How can a small protein grip a surface where hydrophobic side chains lie scattered among charged groups and exposed backbone? It has to cover the greasy patches while giving partners to the polar atoms it shields from water. That was the problem posed by a bacterial polymerase beta nucleotidyltransferase domain-containing protein. All structures and binding effects described here were computed, and none was tested by experiment.

The target sequence: MILRDKDKQVLTLLFSSINSPIEVIAYGSRVNNTAHEGSDLDLVIRTKNHEPISLSIYSNLVEKIRQSNIPFLVELRDWNTLPTSFHKQIEKNCTIIYSNIN

The starting design, a helical minibinder of 84 residues: NSRRAREEAVKKFFFTLLLLYRDVDRARVQIEKVAAREGVSRGALEKIIKETIPAVAKSYREYRRKVARRRARVATGQKPAAAQ

Predicted complex (target, then binder):
């Protein structure tokens, strides 16, 4: 996966502030070897057992990412708002970048 | 816990969906489900939708501009002689 260590550290710090059980998964070009340093970072967040995420937790995460110094677009999507076909596509080739589940 | 707090949370969530989907129809389908779950009335939801759609385009342009400036700083930082 193409991701600067500095940017991964920023994301990890933001995600680590969440006390409820979540995981964040990267997919798309940065996982498929089709990205460059400026490519968008495609992320999805999901909860344990895939229950709906807290509205405020999700909205605040997106806002904090936007206010960071990360020099590419970060697309943090909510698993529960994605179609089932998209879930299957993500699961074919993805990388867990953060988890506080177990 | 108050009606106002629930409406504000739904508004922020819809804003975020619009930013990321950039597909009003898909975001609308999702926010209708969320509003029903949170007990936000249809009238309040229609007001939220009306207010939020025009605000998102401006916010998205601002984000892209911030990213472009950050990218330029990284490129300049690859020549570290100047700024410090």
């Amino acid at each position: 996966m193409i991701l600067r260590d500095k940017d991964k550290q920023v994301l990890t710090l933001l995600f680590s502030s969440i006390n409820s059980p979540i995981e964040v998964i990267a997919y798309g070009s940065r996982v498929n070897n089709t990205a460059h340093e400026g490519s968008d970072l495609d992320l999805v967040i999901r909860t344990k057992n895939h229950e709906p995420i807290s509205l405020s937790i999700y909205s605040n995460l997106v806002e904090k990412i936007r206010q960071s110094n990360i020099p590419f677009l970060v697309e943090l999507r909510d698993w529960n708002t994605l179609p089932t076909s998209f879930h299957k596509q993500i699961e074919k080739n993805c990388t867990i970048i953060y988890s506080n589940i177990n | 816990n108050s009606r106002r707090a629930r409406e504000e949370a739904v508004k922020k969530f819809f804003f975020t969906l619009l930013l990321l989907y950039r597909d009003v129809d898909r975001a609308r389908v999702q926010i209708e489900k969320v509003a029903a779950r949170e007990g936000v009335s249809r009238g309040a939801l229609e007001k939220i939708i009306k207010e939020t759609i025009p605000a998102v385009a401006k916010s998205y342009r601002e984000y892209r501009r911030k990213v472009a400036r950050r990218r330029a700083r990284v490129a300049t930082g690859q020549k570290p002689a100047a700024a410090q």

Each mutant was built on the current lead, initially the starting design, and compared with it. Substitutions were always in the binder.

## Mutant 1: Tyr63→Met

Tyr63, in helix 3, lay against target Arg66 and Leu73 and hydrogen-bonded to the backbone of target Val74. With methionine there, the modelled interface deteriorated sharply. Methionine still touched Arg66 and Leu73 but lost Val74, and binder Ser59 lost its backbone hydrogen bond with Arg66. A flexible chain probably filled this site less well than a ring.

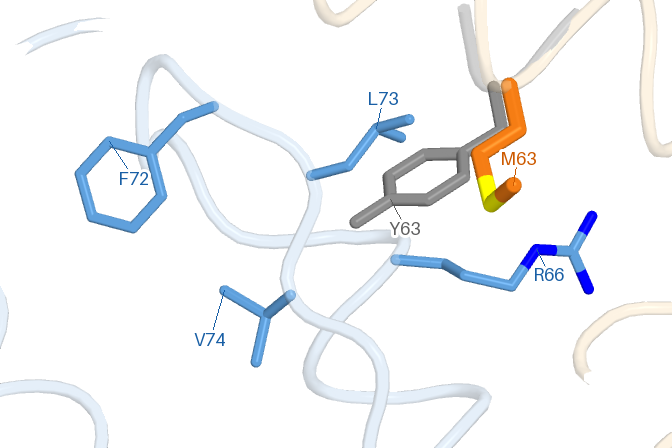
Tyr63→Met beside target Arg66, Leu73 and Val74, with the old side chain gray, the new one orange and the target's residues blue. Here and below, any dashes link polar atoms that lie close in one sampled model; some don't hold up in repeat predictions, and the text doesn't count them.

## Mutant 2: Tyr63→Ala

Alanine removed the same ring and its hydroxyl. Predicted binding was greatly reduced. Only the contact with target Arg66 survived at this position, suggesting that a methyl group was too short to span the patch.

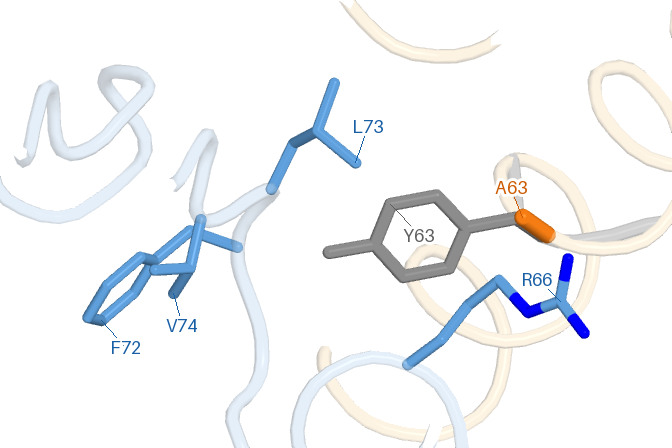
Tyr63→Ala with target Arg66, Leu73 and Val74.

## Mutant 3: Leu17→Tyr and Tyr63→Gln

Glutamine at position 63 was paired with tyrosine in place of Leu17, which touched target Thr81 from helix 1. The pair came out far behind in the prediction. Tyr17 still met Thr81, while Gln63 reached only target Arg66. The missing ring at 63 was a likely cause, although neither substitution was tried alone.

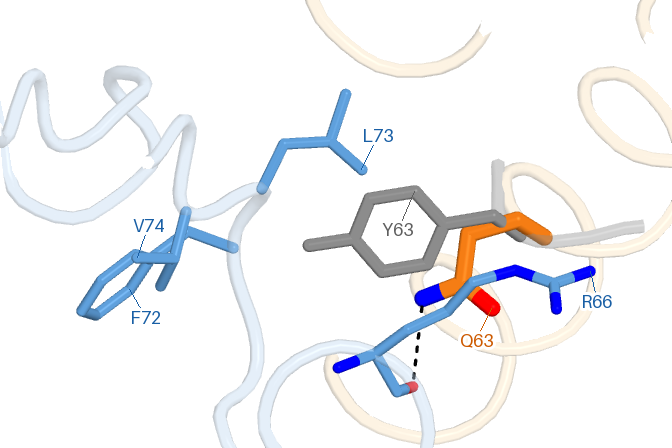
Tyr63→Gln with target Arg66, Leu73 and Val74.

## Mutant 4: Arg71→Ser

Arg71, in helix 3, touched target Gly38 and hydrogen-bonded to its backbone. Serine left predicted binding essentially unchanged, and the starting design remained the current lead. Ser71 merely grazed target Pro71, so the bond to Gly38 apparently contributed little.

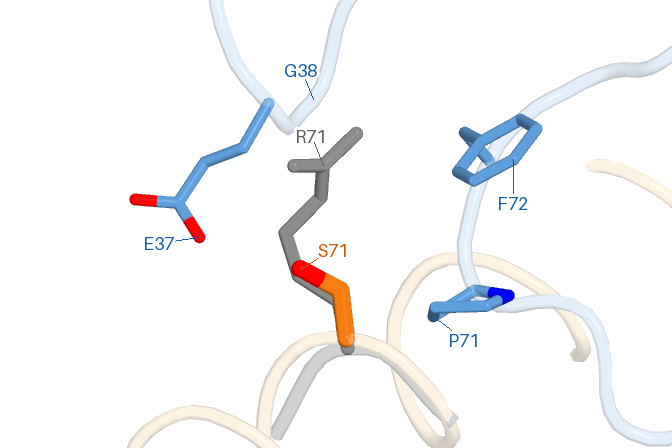
Arg71→Ser near target Gly38 and Pro71.

## Mutant 5: Tyr63→Trp and Arg70→His

Tryptophan replaced Tyr63, and histidine replaced Arg70, two turns along helix 3. That arginine had rested against target Asn69 and Pro71 and hydrogen-bonded to the backbone of target Arg66, Ser68 and Ile70. The modelled interface improved greatly, and this mutant became the current lead.

Trp63 covered target Arg66, Leu73 and Val74 without tyrosine's hydrogen bond. His70 stayed against Asn69 and Pro71 and bonded to the Asn69 backbone. Binder Lys66 engaged the target backbone from Arg66 to Ser68, while binder Ser59 lost its bonds to Arg66. The broader indole ring offered a plausible explanation, but this pair alone could not assign the credit.

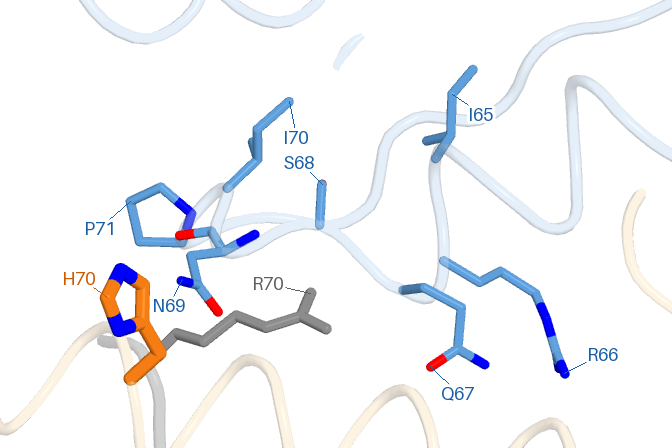
Arg70→His beside the target stretch from Ile65 to Pro71.

## Mutant 6: Arg22→Gly and Arg26→Leu

Arg22, in the loop after helix 1, formed a salt bridge with target Glu75. Arg26, in helix 2, brushed target Thr81, Leu82 and Pro83. Replacing both was computed to be strongly unfavorable. The binder could not be placed reliably, so there were no new contacts to interpret. The missing salt bridge or a floppier loop might have contributed.

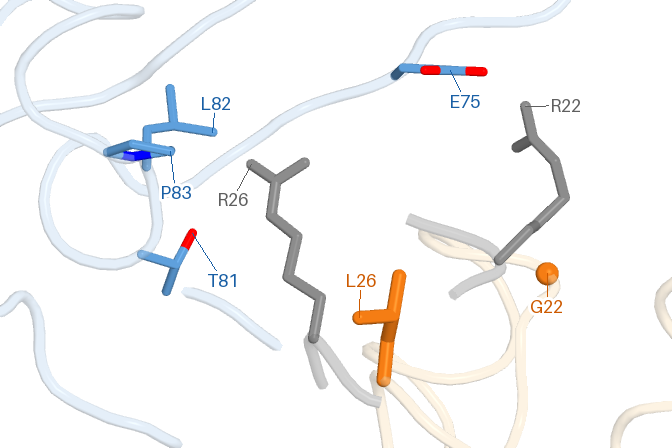
Arg22→Gly and Arg26→Leu with target Glu75, Thr81, Leu82 and Pro83.

## Mutant 7: His70→Arg

His70, which contacted target Asn69 and Pro71, was returned to arginine. This was predicted to strengthen binding, and it was carried forward. Arg70 regained its hydrogen bonds to the backbone of target Arg66, Ser68 and Ile70, as binder Lys66 gave up its backbone bonds. A guanidinium group, able to reach several carbonyls, probably suited this turn better than histidine.

The current lead now differed from the start only by Tyr63→Trp, which tied the earlier gain to tryptophan.

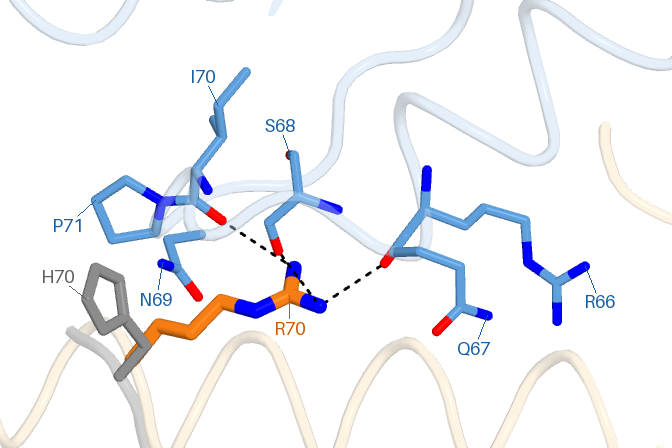
His70→Arg beside the target stretch from Arg66 to Pro71.

## Mutant 8: Val10→Leu

Val10, in helix 1, made only glancing contact with target Leu55. Leucine came out about level in the prediction and was not kept. It found no stable partner, and the binder shifted, bringing its Thr16 and Leu17 onto Leu55 as its Ala9 left. These gains and losses may have cancelled.

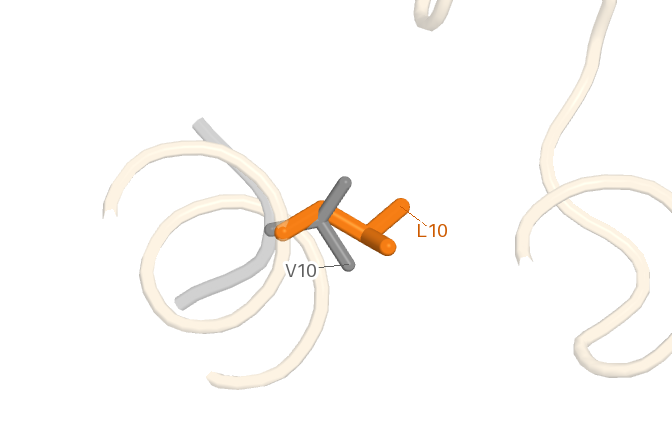
Val10→Leu, with the old binder superimposed on the new pose.

## Mutant 9: Leu20→Tyr and Trp63→Tyr

Leu20, in helix 1, sat against target Val62 and Glu75, while Trp63 covered target Arg66, Leu73 and Val74. With tyrosine at both positions, predicted binding was much reduced. Tyr20 added contact with target Leu76 and hydrogen bonds with target Val74 and Arg77, and Tyr63 recovered its original contacts. Those additions apparently could not offset losing tryptophan.

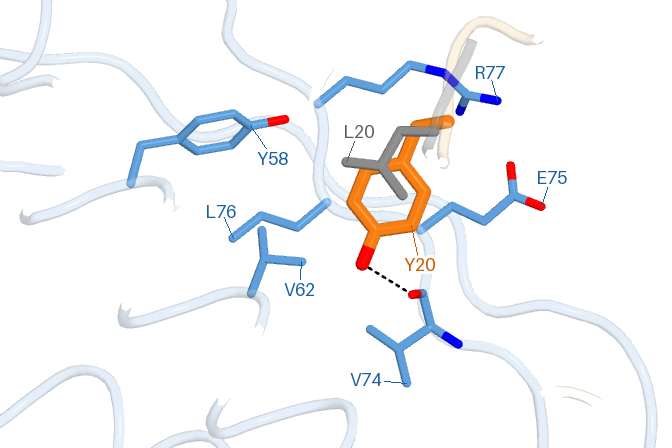
Leu20→Tyr with target Val62, Val74, Glu75, Leu76 and Arg77.

## Mutant 10: Thr16→Gln and Arg22→Tyr

Thr16, in helix 1, touched target Tyr58 and Val62, and Arg22 paired with target Glu75. The double substitution was predicted to weaken binding. In a shifted pose, Gln16 hydrogen-bonded to target Ser59 and Tyr22 to target Arg77. These bonds perhaps failed to repay the lost salt bridge and altered packing, though neither substitution could be blamed individually.

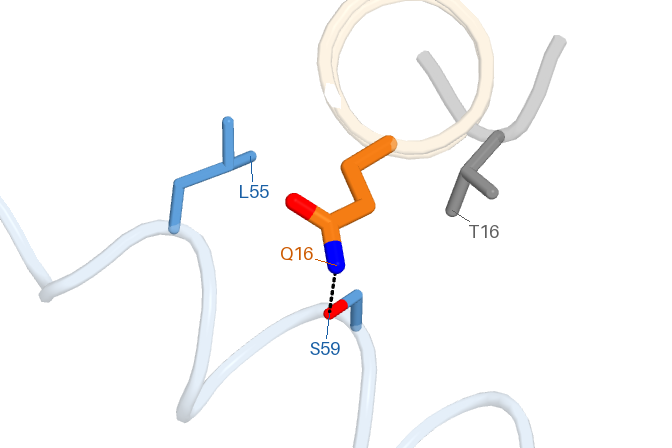
Thr16→Gln near target Leu55 and Ser59, with the old binder superimposed on the new pose.

## Mutant 11: Phe13→Ala and Val40→Ile

Phe13, in helix 1, contacted target Leu55, Tyr58, Ser59 and Thr81, whereas the loop residue Val40 had no lasting partner on the target. The pair was computed to be roughly neutral and was not retained. Ala13 scarcely reached Leu55, but the binder moved and set its Thr16 and Leu17 against that residue, possibly compensating.

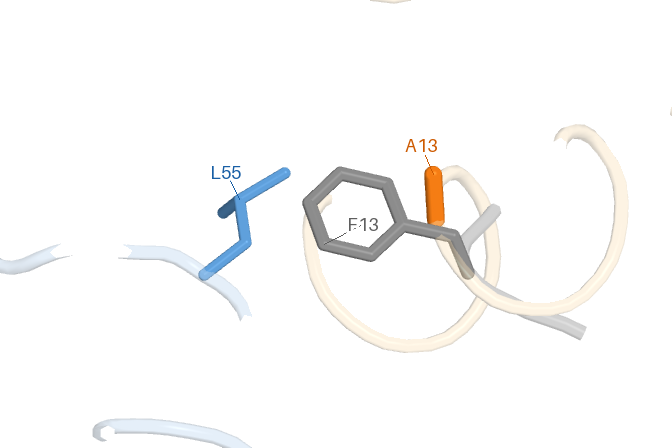
Phe13→Ala near target Leu55, with the old binder superimposed on the new pose.

## Mutant 12: Tyr21→Gly and Trp63→Tyr

Tyr21, at the end of helix 1, hydrogen-bonded to target Thr81 and leaned on target Leu82. It became glycine while Trp63 reverted to tyrosine, and the modelled interface deteriorated severely. Gly21 made no lasting contact, Tyr63 resumed its old interactions, and the binder shifted. Since losing tryptophan was probably costly already, the share due to glycine remained unknown.

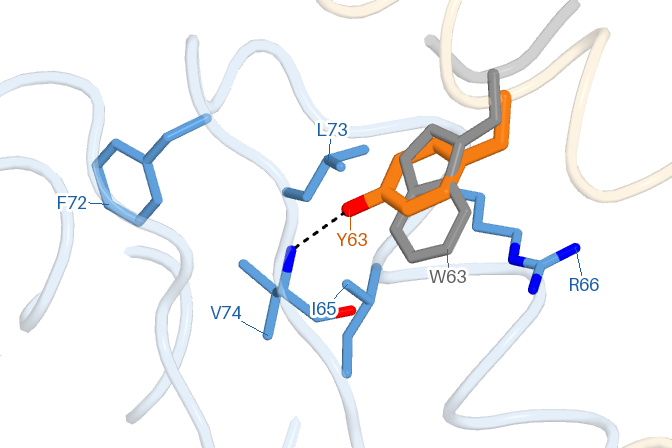
Trp63→Tyr with target Arg66, Leu73 and Val74.

## Mutant 13: Arg26→Met

In the current lead, Arg26 rested on target Pro83. Predicted binding was about the same with methionine, so arginine stayed. Met26 only skimmed target Thr81, and binder Tyr21 gained a hydrogen bond to the backbone of target Asp78. The charge at 26 seemed dispensable, which cast suspicion on Arg22→Gly in mutant 6 without clearing Arg26→Leu.

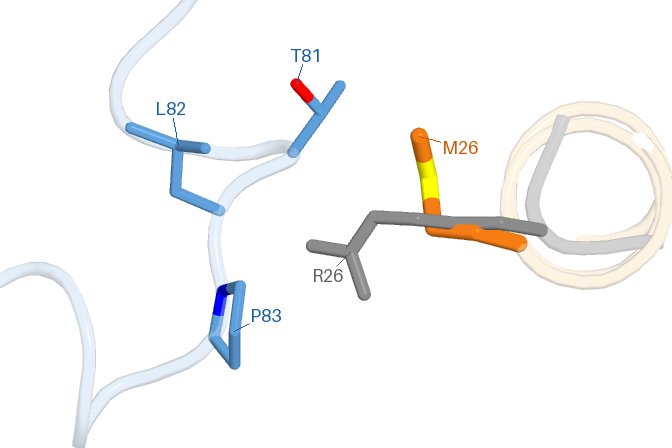
Arg26→Met with target Thr81, Leu82 and Pro83.

## Mutant 14: Val10→Phe

Val10, at the fringe of target Leu55, was enlarged to phenylalanine. This mutant came out behind in the prediction. The ring did reach Leu55, but binder Ala9 lost its contact there. Leucine had also displaced Ala9 without a penalty, so the contacts did not explain the result.

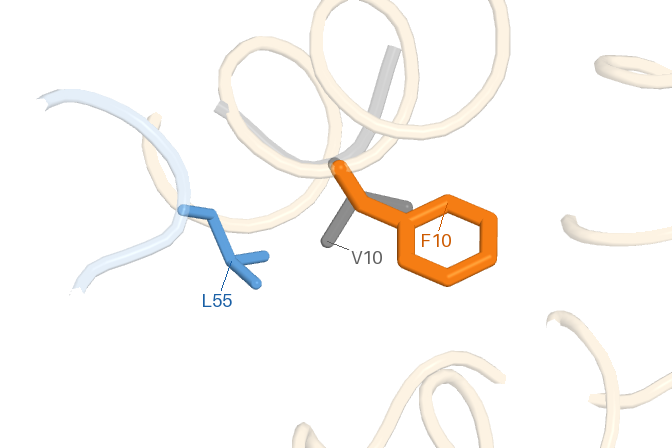
Val10→Phe beside target Leu55.

## Mutant 15: Phe13→Ala

Here the ring touching target Leu55, Tyr58 and Thr81 was removed on its own. Predicted binding was effectively unchanged, and the current lead stood. Ala13 hardly touched Leu55, while binder Thr16 and Leu17 again moved onto it. Helix 1 seemed to have more than one way to cover this patch.

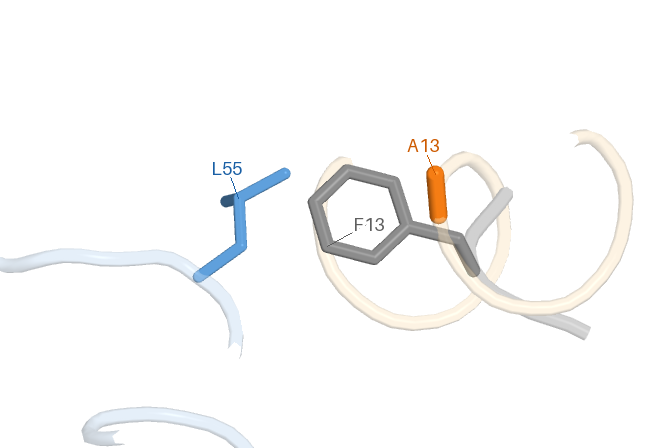
Phe13→Ala beside target Leu55, with the old binder superimposed on the new pose.

## Mutant 16: Arg37→Lys

Arg37, in helix 2, lay against target Pro52. Lysine was computed to be unfavorable. It preserved the charge but made only faint contact with the proline, suggesting that arginine's reach and flat tip mattered here.

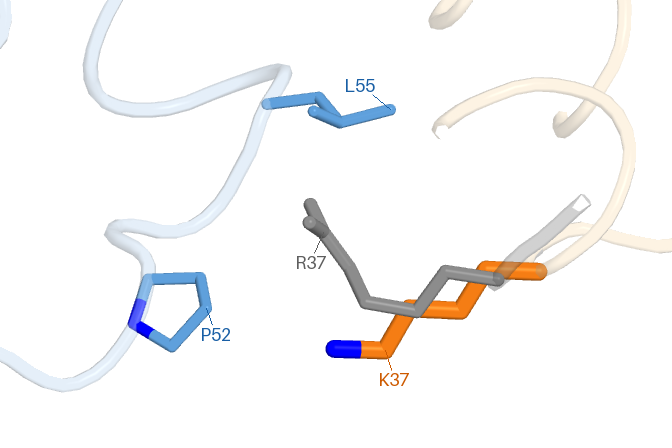
Arg37→Lys with target Pro52 and Leu55.

## Mutant 17: Leu20→Phe and Arg71→Asn

Leu20 contacted target Val62 and Glu75, while Arg71 by now only brushed target Gly38 and Pro71. The pair came out roughly even in the prediction and was not adopted. Phe20 extended to target Leu76 and Arg77, and Asn71 hydrogen-bonded to the Pro71 backbone. Binder Trp63, however, lost touch with target Val74, which may have offset the additions.

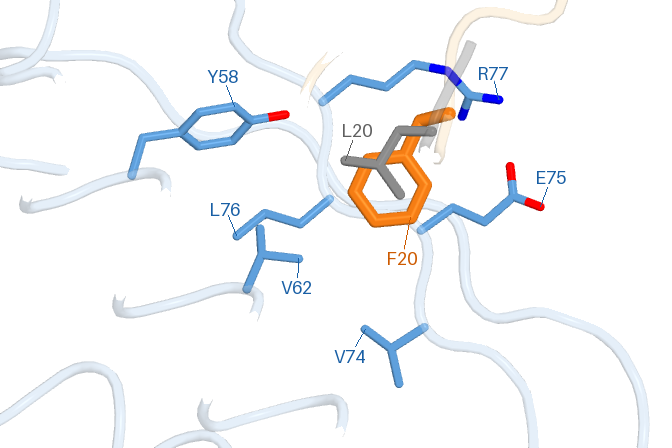
Leu20→Phe with target Val62, Glu75, Leu76 and Arg77.

## The design and its interface

The best design overall was mutant 7, the starting sequence with Tyr63→Trp, which came out far ahead of the start in the prediction.

Its sequence: NSRRAREEAVKKFFFTLLLLYRDVDRARVQIEKVAAREGVSRGALEKIIKETIPAVAKSYREWRRKVARRRARVATGQKPAAAQ

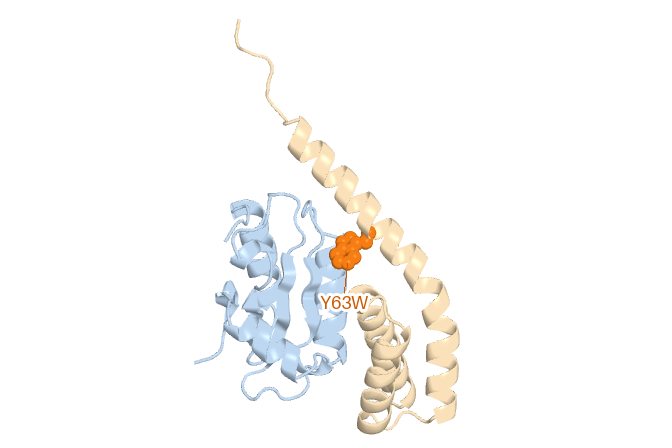
The whole complex, with the target pale blue, the binder pale orange and the Tyr63→Trp side chain as orange spheres.

What did this target want? Above all, the predictions favored a broad aromatic side chain at binder position 63, spread over target Arg66, Leu73 and Val74. Tryptophan surpassed tyrosine despite giving up a hydrogen bond. They also favored arginine over histidine at 70, facing the target's backbone carbonyls, and arginine over lysine at 37, against target Pro52.

Keeping binder Arg22 at target Glu75 and binder Tyr21 at target Thr81 looked prudent, although that evidence came only from double substitutions. Helix 1 supplied adaptable, largely hydrophobic cover for target Leu55, Tyr58 and Val62, and binder positions 13, 26 and 71 each tolerated a change.

The predictions argued against smaller or nonaromatic residues at 63 and against phenylalanine at 10. Larger rings at 20 added contacts, but neither mutant carrying one improved predicted binding.